Interviewer: The target is a stress responsive alpha-beta barrel domain-containing protein from Microbacteriaceae, or possibly one domain of it: MTIRHVVAWKLNAVDSVQHAEHREQIAKALLDLLPLIPEIESMSVGKNSLFPKDNFDLVLIADYPDVEALNTYIEHPEHRRVAGFIRSLVRERACVDFEL

The starting design is a 94-residue minibinder: QNNAGLSLSEQIQEFIEILEDAIEGAKKYAGPHLKDNIKLAKQLVKAFKKRDRKEVIRIVREMEAKGQAIAVQVVKYARESPEFGKFVEPLLNQ

A model of the two together, with the target as the first chain:
Amino acid sequence: MTIRHVVAWKLNAVDSVQHAEHREQIAKALLDLLPLIPEIESMSVGKNSLFPKDNFDLVLIADYPDVEALNTYIEHPEHRRVAGFIRSLVRERACVDFEL
Amino acid sequence: QNNAGLSLSEQIQEFIEILEDAIEGAKKYAGPHLKDNIKLAKQLVKAFKKRDRKEVIRIVREMEAKGQAIAVQVVKYARESPEFGKFVEPLLNQ
């Protein structure tokens, strides 16, 4: 069963220029995984455009054919490097994984 | 993730791997913009490998003062990881 992986982040930067730069770098790093990890069935990255006081700043929505594919993605060396990069720039993370 | 049931050494090693991934990611995706973050993160890895509790706490407080997100990640990992939390306990009681 296809698994939808949804991850949202709140960035740590408070300076608006730095915030926009970091968000752009994270989005690019995530999307660059798509050609490297065949287990990713689809991937999109959304940048928050409304209600910045209430909302998180960035969201990943990605699909995997099954849980085994999702686990392979999570443990993939390229993904671990991107996840490490993200952790260096964010203060909060929320994740939901569900079957379609 | 829940790290209950792991030993102190296993929890520290897991966090070292998280830090090493952060260092490599910062080098690849941010370059010179995170040079100071990378420098402190490397010092933190070294302090964890030595189990130098005093030095770990000193470095994380420097990261906090500089507004580096890695300091937030240390505290979050400590709250989910009981033996690690005991090791860095002064960071949890500020």

How does it sit?

Designer: Every structure and outcome here is computed, and none is measured in an assay. The binder's first helix lies along the target helix carrying R80, R81, G84, F85 and R87. The following loop reaches target F85 and L89, while the fourth helix meets target N12 and R87 through R91.

Interviewer: Is the binder predicted to bind better with Y29R?

Designer: No, far worse. In the first helix, Y29 rests against target A29, V82 and F85. Arginine probably suits that nonpolar patch poorly, and the design has no reliable placement.

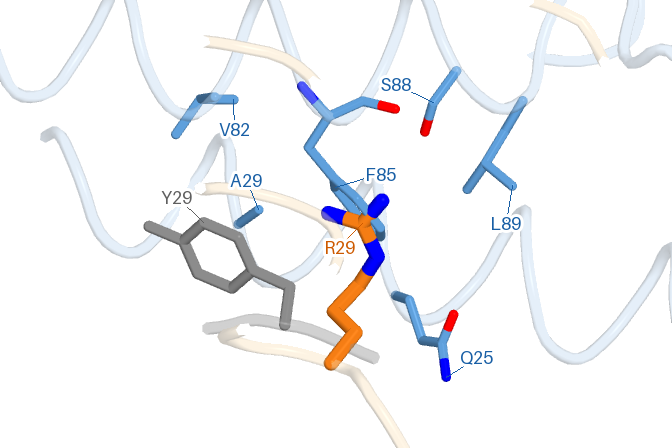
Y29R overlaid on the earlier pose near target A29, V82 and F85, with the old side chain gray, the new orange and target residues blue. Each close-up shows one of several predicted models, with close polar atoms joined by dashes; the description keeps to bonds found in a majority of the models.

Interviewer: In the model, does G25D tighten or loosen the complex?

Designer: It loosens it greatly. G25, also in the first helix, grazes target R81 and F85. With aspartate no convincing arrangement emerges, which suggests too little room for a side chain.

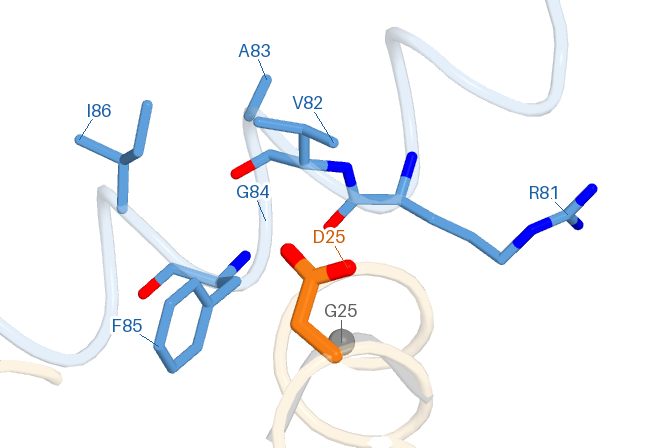
G25D overlaid on the earlier pose near target R81, G84 and F85.

Interviewer: Would Y29F bind less well than the incumbent, still the starting design?

Designer: No, about as well, by prediction. Phenylalanine keeps the contacts with target A29, V82 and F85 and adds R81, while binder Q73 loses its hydrogen bond to the target's R87 backbone. The tyrosine hydroxyl seems dispensable, but the incumbent stays.

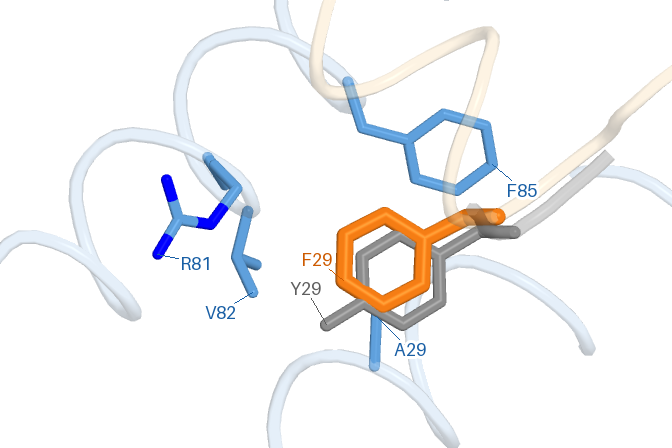
Y29F beside target A29, R81, V82 and F85.

Interviewer: Does D21T improve predicted binding?

Designer: No, it is worse. D21, in the first helix, lies against target R80 and forms a salt bridge with it. Threonine removes the charge and branches close to the backbone, which helices tend to dislike. Its placement is uncertain, so the cause is too.

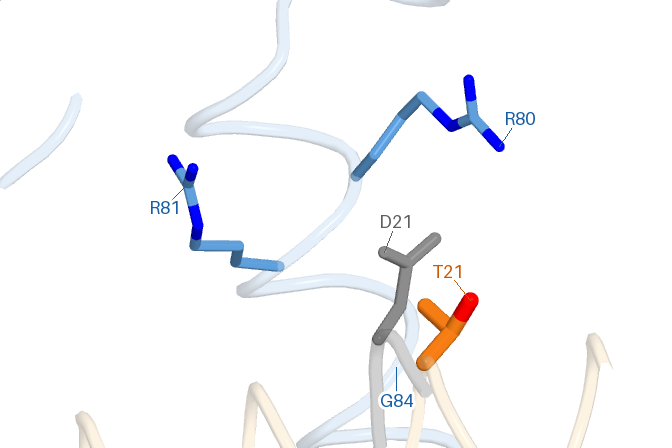
D21T beside target R80, R81 and G84.

Interviewer: Does L34R tighten or loosen the modelled complex?

Designer: It loosens it sharply, leaving no dependable pose. The binder's loop residue L34 nestles against target L89, and a charged side chain probably spoils that hydrophobic pairing.

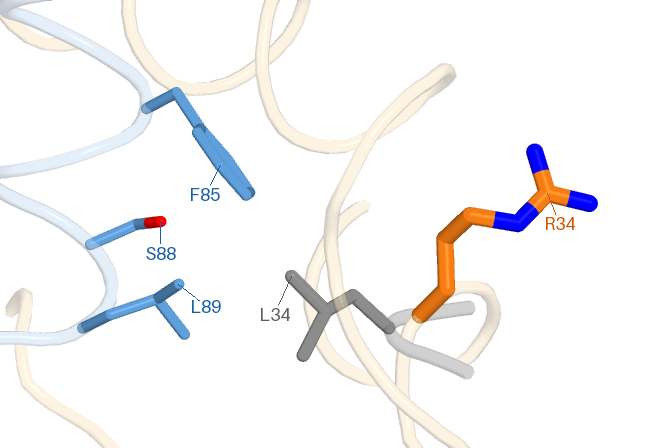
L34R overlaid on the earlier pose near target F85, S88 and L89.

Interviewer: Would D21N bind less well than the incumbent?

Designer: No, it is predicted to bind better, and becomes the incumbent. Asparagine gives up the salt bridge but lies against both target R80 and R81, and binder A26 gains contact with target F85. Lost charge alone therefore seems not to explain the threonine result.

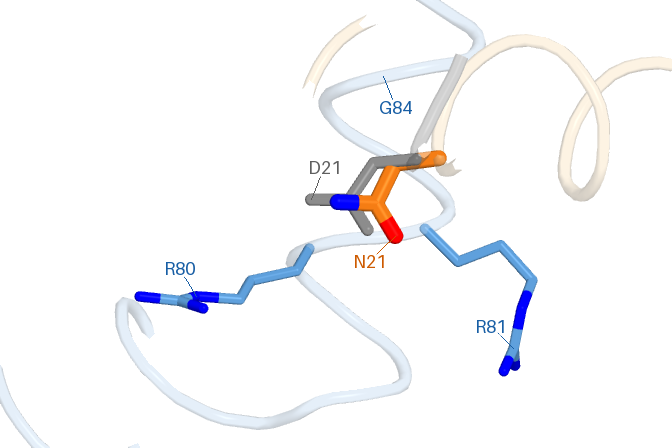
D21N beside target R80, R81 and G84.

Interviewer: Is binding expected to improve with Q68H?

Designer: No, it is about the same. Either side chain at this loop position only brushes target N12, and the swap is not kept.

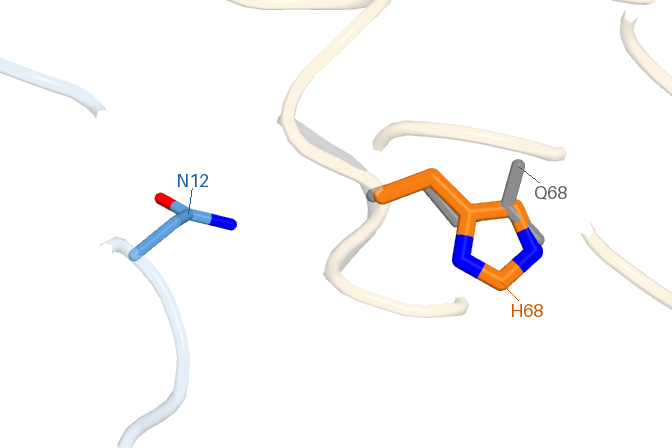
Q68H beside target N12.

Interviewer: What does E20K+Q73N+V75A do to the modelled complex?

Designer: It loosens it greatly, with no trustworthy pose. Binder E20 and V75 have no lasting target contact, whereas Q73, in the fourth helix, hydrogen-bonds to the backbone of target R87 and V90. Asparagine may be too short to reach, but no swap can be blamed individually.

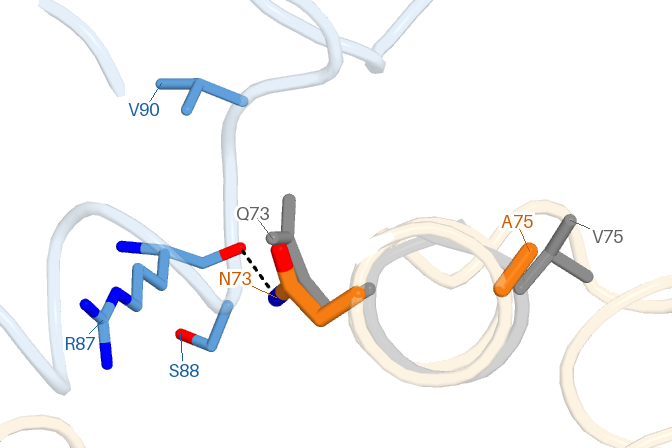
Q73N and V75A with target R87, S88 and V90.

Interviewer: Would A22Y+K28Y+I70S bind less well?

Designer: Yes, far less well in the prediction, and its placement is unresolved. In the incumbent, A22 sits against target G84, K28 pairs with target E78, and I70 touches target S88. Crowding, a lost salt bridge and reduced packing could each contribute.

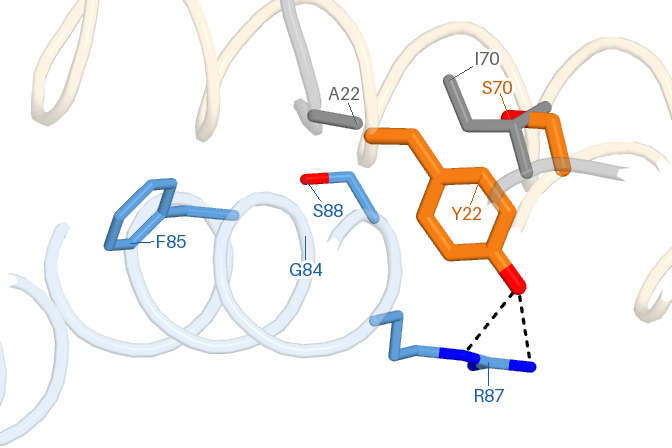
A22Y and I70S with target G84, F85, R87 and S88.

Interviewer: Does A30F give better predicted binding?

Designer: No, far worse. The binder's A30 tucks against target F85 from the loop. A phenyl ring may be too bulky there, though there is no reliable pose to show it.

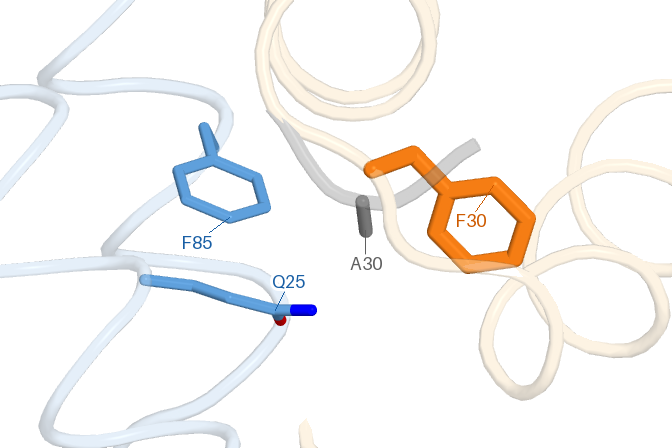
A30F beside target Q25 and F85.

Interviewer: In the model, does I18F tighten or loosen the complex?

Designer: It tightens it greatly, and is carried forward. In the incumbent's first helix, I18 only skims target R87, whereas phenylalanine lies across G84, R87 and S88. The broad ring probably covers surface left open by the target's glycine. Binder Q73 also gains a hydrogen bond to target R87, while binder A69 loses contact with target S88.

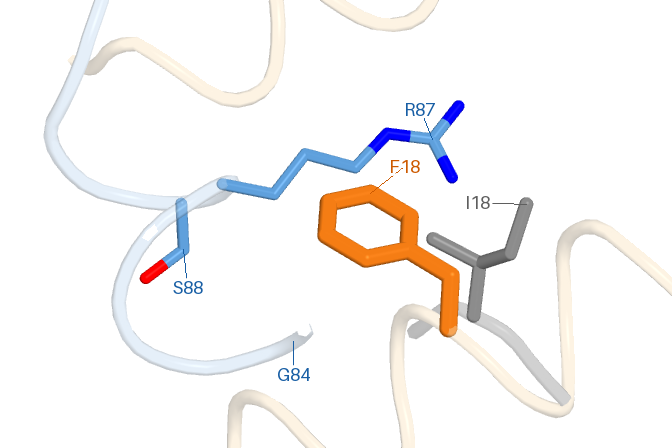
I18F beside target G84, R87 and S88.

Interviewer: Would A26M+A30G+H33E bind less well than that incumbent?

Designer: No, it is predicted to bind better, and all three swaps are kept. M26 reaches target S88 as well as F85, while G30 only grazes target Q25 and F85. In the loop, H33 touches and hydrogen-bonds to target E21; E33 bonds instead to target H22 and Q25, despite the like charge of E21 nearby. Binder F18 loses target S88, and Q73 loses its added bond to target R87. The credit cannot be divided among the swaps.

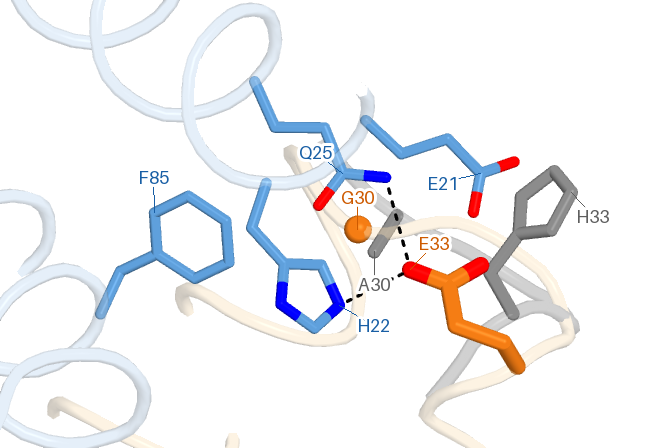
H33E and A30G with target E21, H22, Q25 and F85.

Interviewer: Is the binder predicted to bind better with G25V?

Designer: No, far worse. Valine presses on target R81 and F85, which glycine hardly meets. Binder F18, E24 and Y29 gain interactions with target S88, R81 and K28, respectively. But binder A22 leaves target G84, M26 leaves target S88, and the binder's K28 loses its salt bridge to target E78. The added bulk seems to shift the helix.

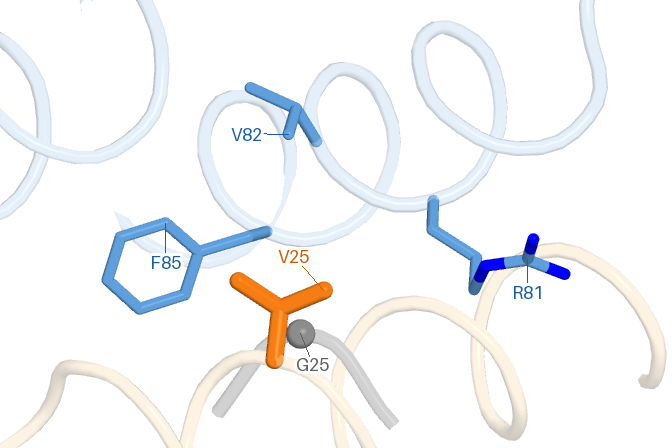
G25V beside target R81, V82 and F85.

Interviewer: Does Q68L tighten or loosen the complex?

Designer: Neither; modelled binding is about the same. Leucine, like glutamine, makes only glancing contact with target N12, and the incumbent stands.

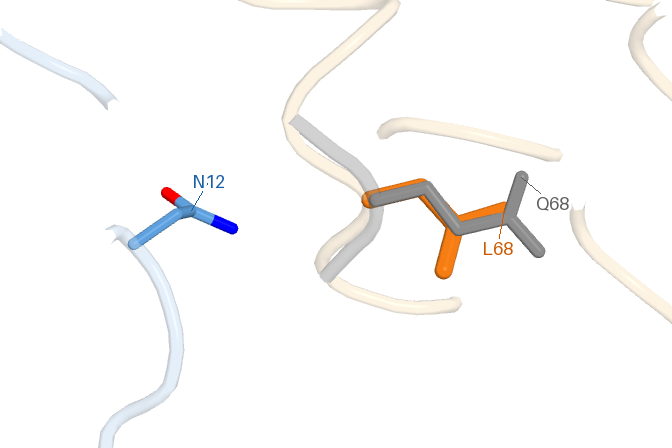
Q68L beside target N12.

Interviewer: Would I70V bind less well?

Designer: No, about as well, by prediction. Both side chains rest on target S88 from the fourth helix, so isoleucine's extra carbon appears unimportant. I70 stays.

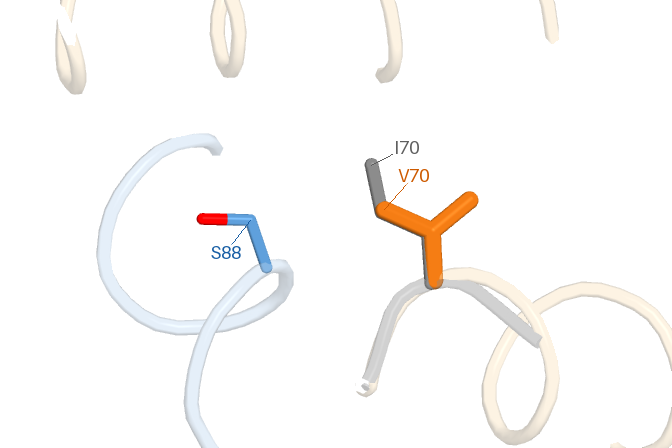
I70V beside target S88.

Interviewer: Does G25R improve computed binding?

Designer: No, it is far worse. The binder adopts a different pose, with arginine hydrogen-bonding to the backbone of target L34, I37 and I40. Presumably it cannot fit where glycine sits, beside target R81 and F85.

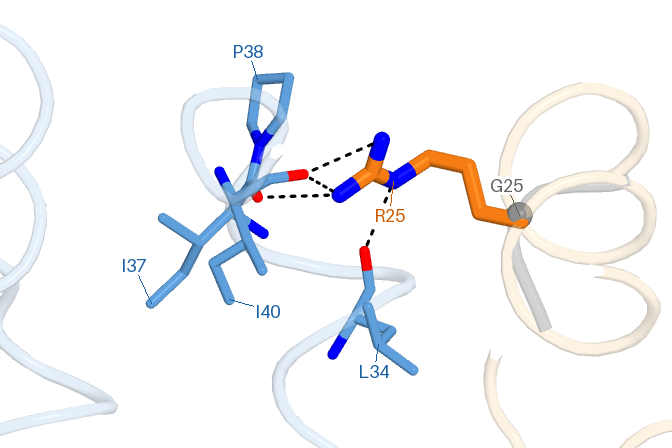
G25R with the old binder overlaid on the new pose, near target L34, I37 and I40.

Interviewer: Does Q73E tighten or loosen the modelled complex?

Designer: Neither, so it is not kept. Glutamate still lies against target R87, trading hydrogen bonds to the R87 and V90 backbone for a salt bridge with R87. Binder A69 regains target S88, while binder K76 loses a salt bridge with target E92. The changes may roughly cancel.

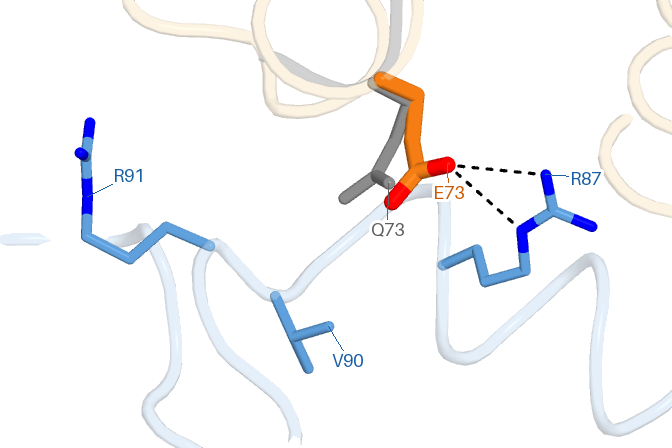
Q73E beside target R87, V90 and R91.

Interviewer: Would G25N bind less well than the incumbent?

Designer: Yes, far less well in the model, with no credible placement. Asparagine is neutral and polar, yet fares like the acidic, basic and nonpolar replacements. That points to limited space beside target R81 and F85.

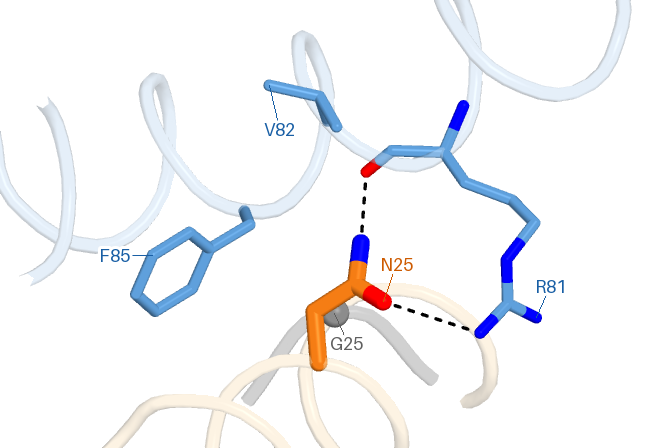
G25N beside target R81, V82 and F85.

Interviewer: Is better binding predicted with Q73W?

Designer: No, about the same. Tryptophan keeps the hydrogen bonds to the backbone of target R87 and V90 and lies against both residues, while binder A69 regains target S88. The added contact brings no clear gain, so Q73 remains.

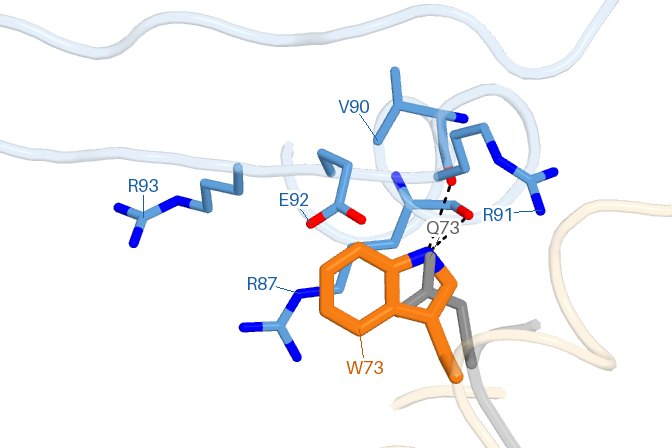
Q73W beside target R87, V90, R91 and E92.

Interviewer: Which design ranks best overall?

Designer: The one carrying I18F+D21N+A26M+A30G+H33E, which has a confidently modelled interface and is predicted to bind far better than the start: QNNAGLSLSEQIQEFIEFLENAIEGMKKYGGPELKDNIKLAKQLVKAFKKRDRKEVIRIVREMEAKGQAIAVQVVKYARESPEFGKFVEPLLNQ

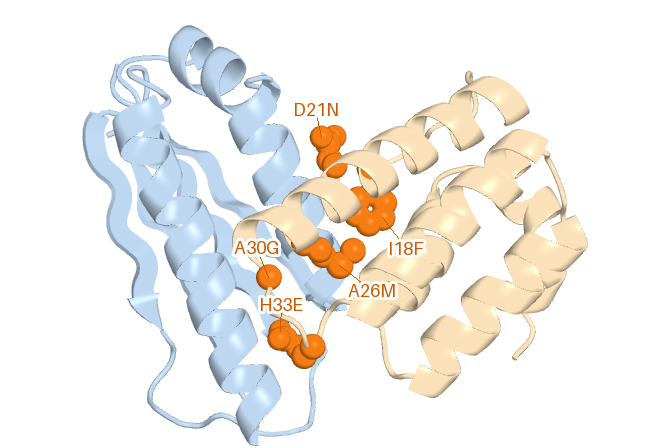
The whole final complex, with the target pale blue, the binder pale orange and side chains that differ from the start as orange spheres.

Interviewer: What does this target want from a binder?

Designer: The predictions favor a helix fitted closely against target R80 through S88. On the binder, that means phenylalanine at 18 over target G84 and R87, asparagine at 21 rather than aspartate or threonine, glycine at 25, an aromatic ring at 29, and leucine at 34 against target L89. They favor binder M26, G30 and E33 as a set.

The binder's other contact region looks more tolerant: 68 accepts histidine or leucine, 70 accepts valine, and 73 accepts glutamate or tryptophan, all without clear gain. The predictions argue against a side chain at 25, arginine at 29 or 34, and a bulky ring at 30. Binder A22 and K28 are sensibly left alone, although the evidence there comes only from combined swaps.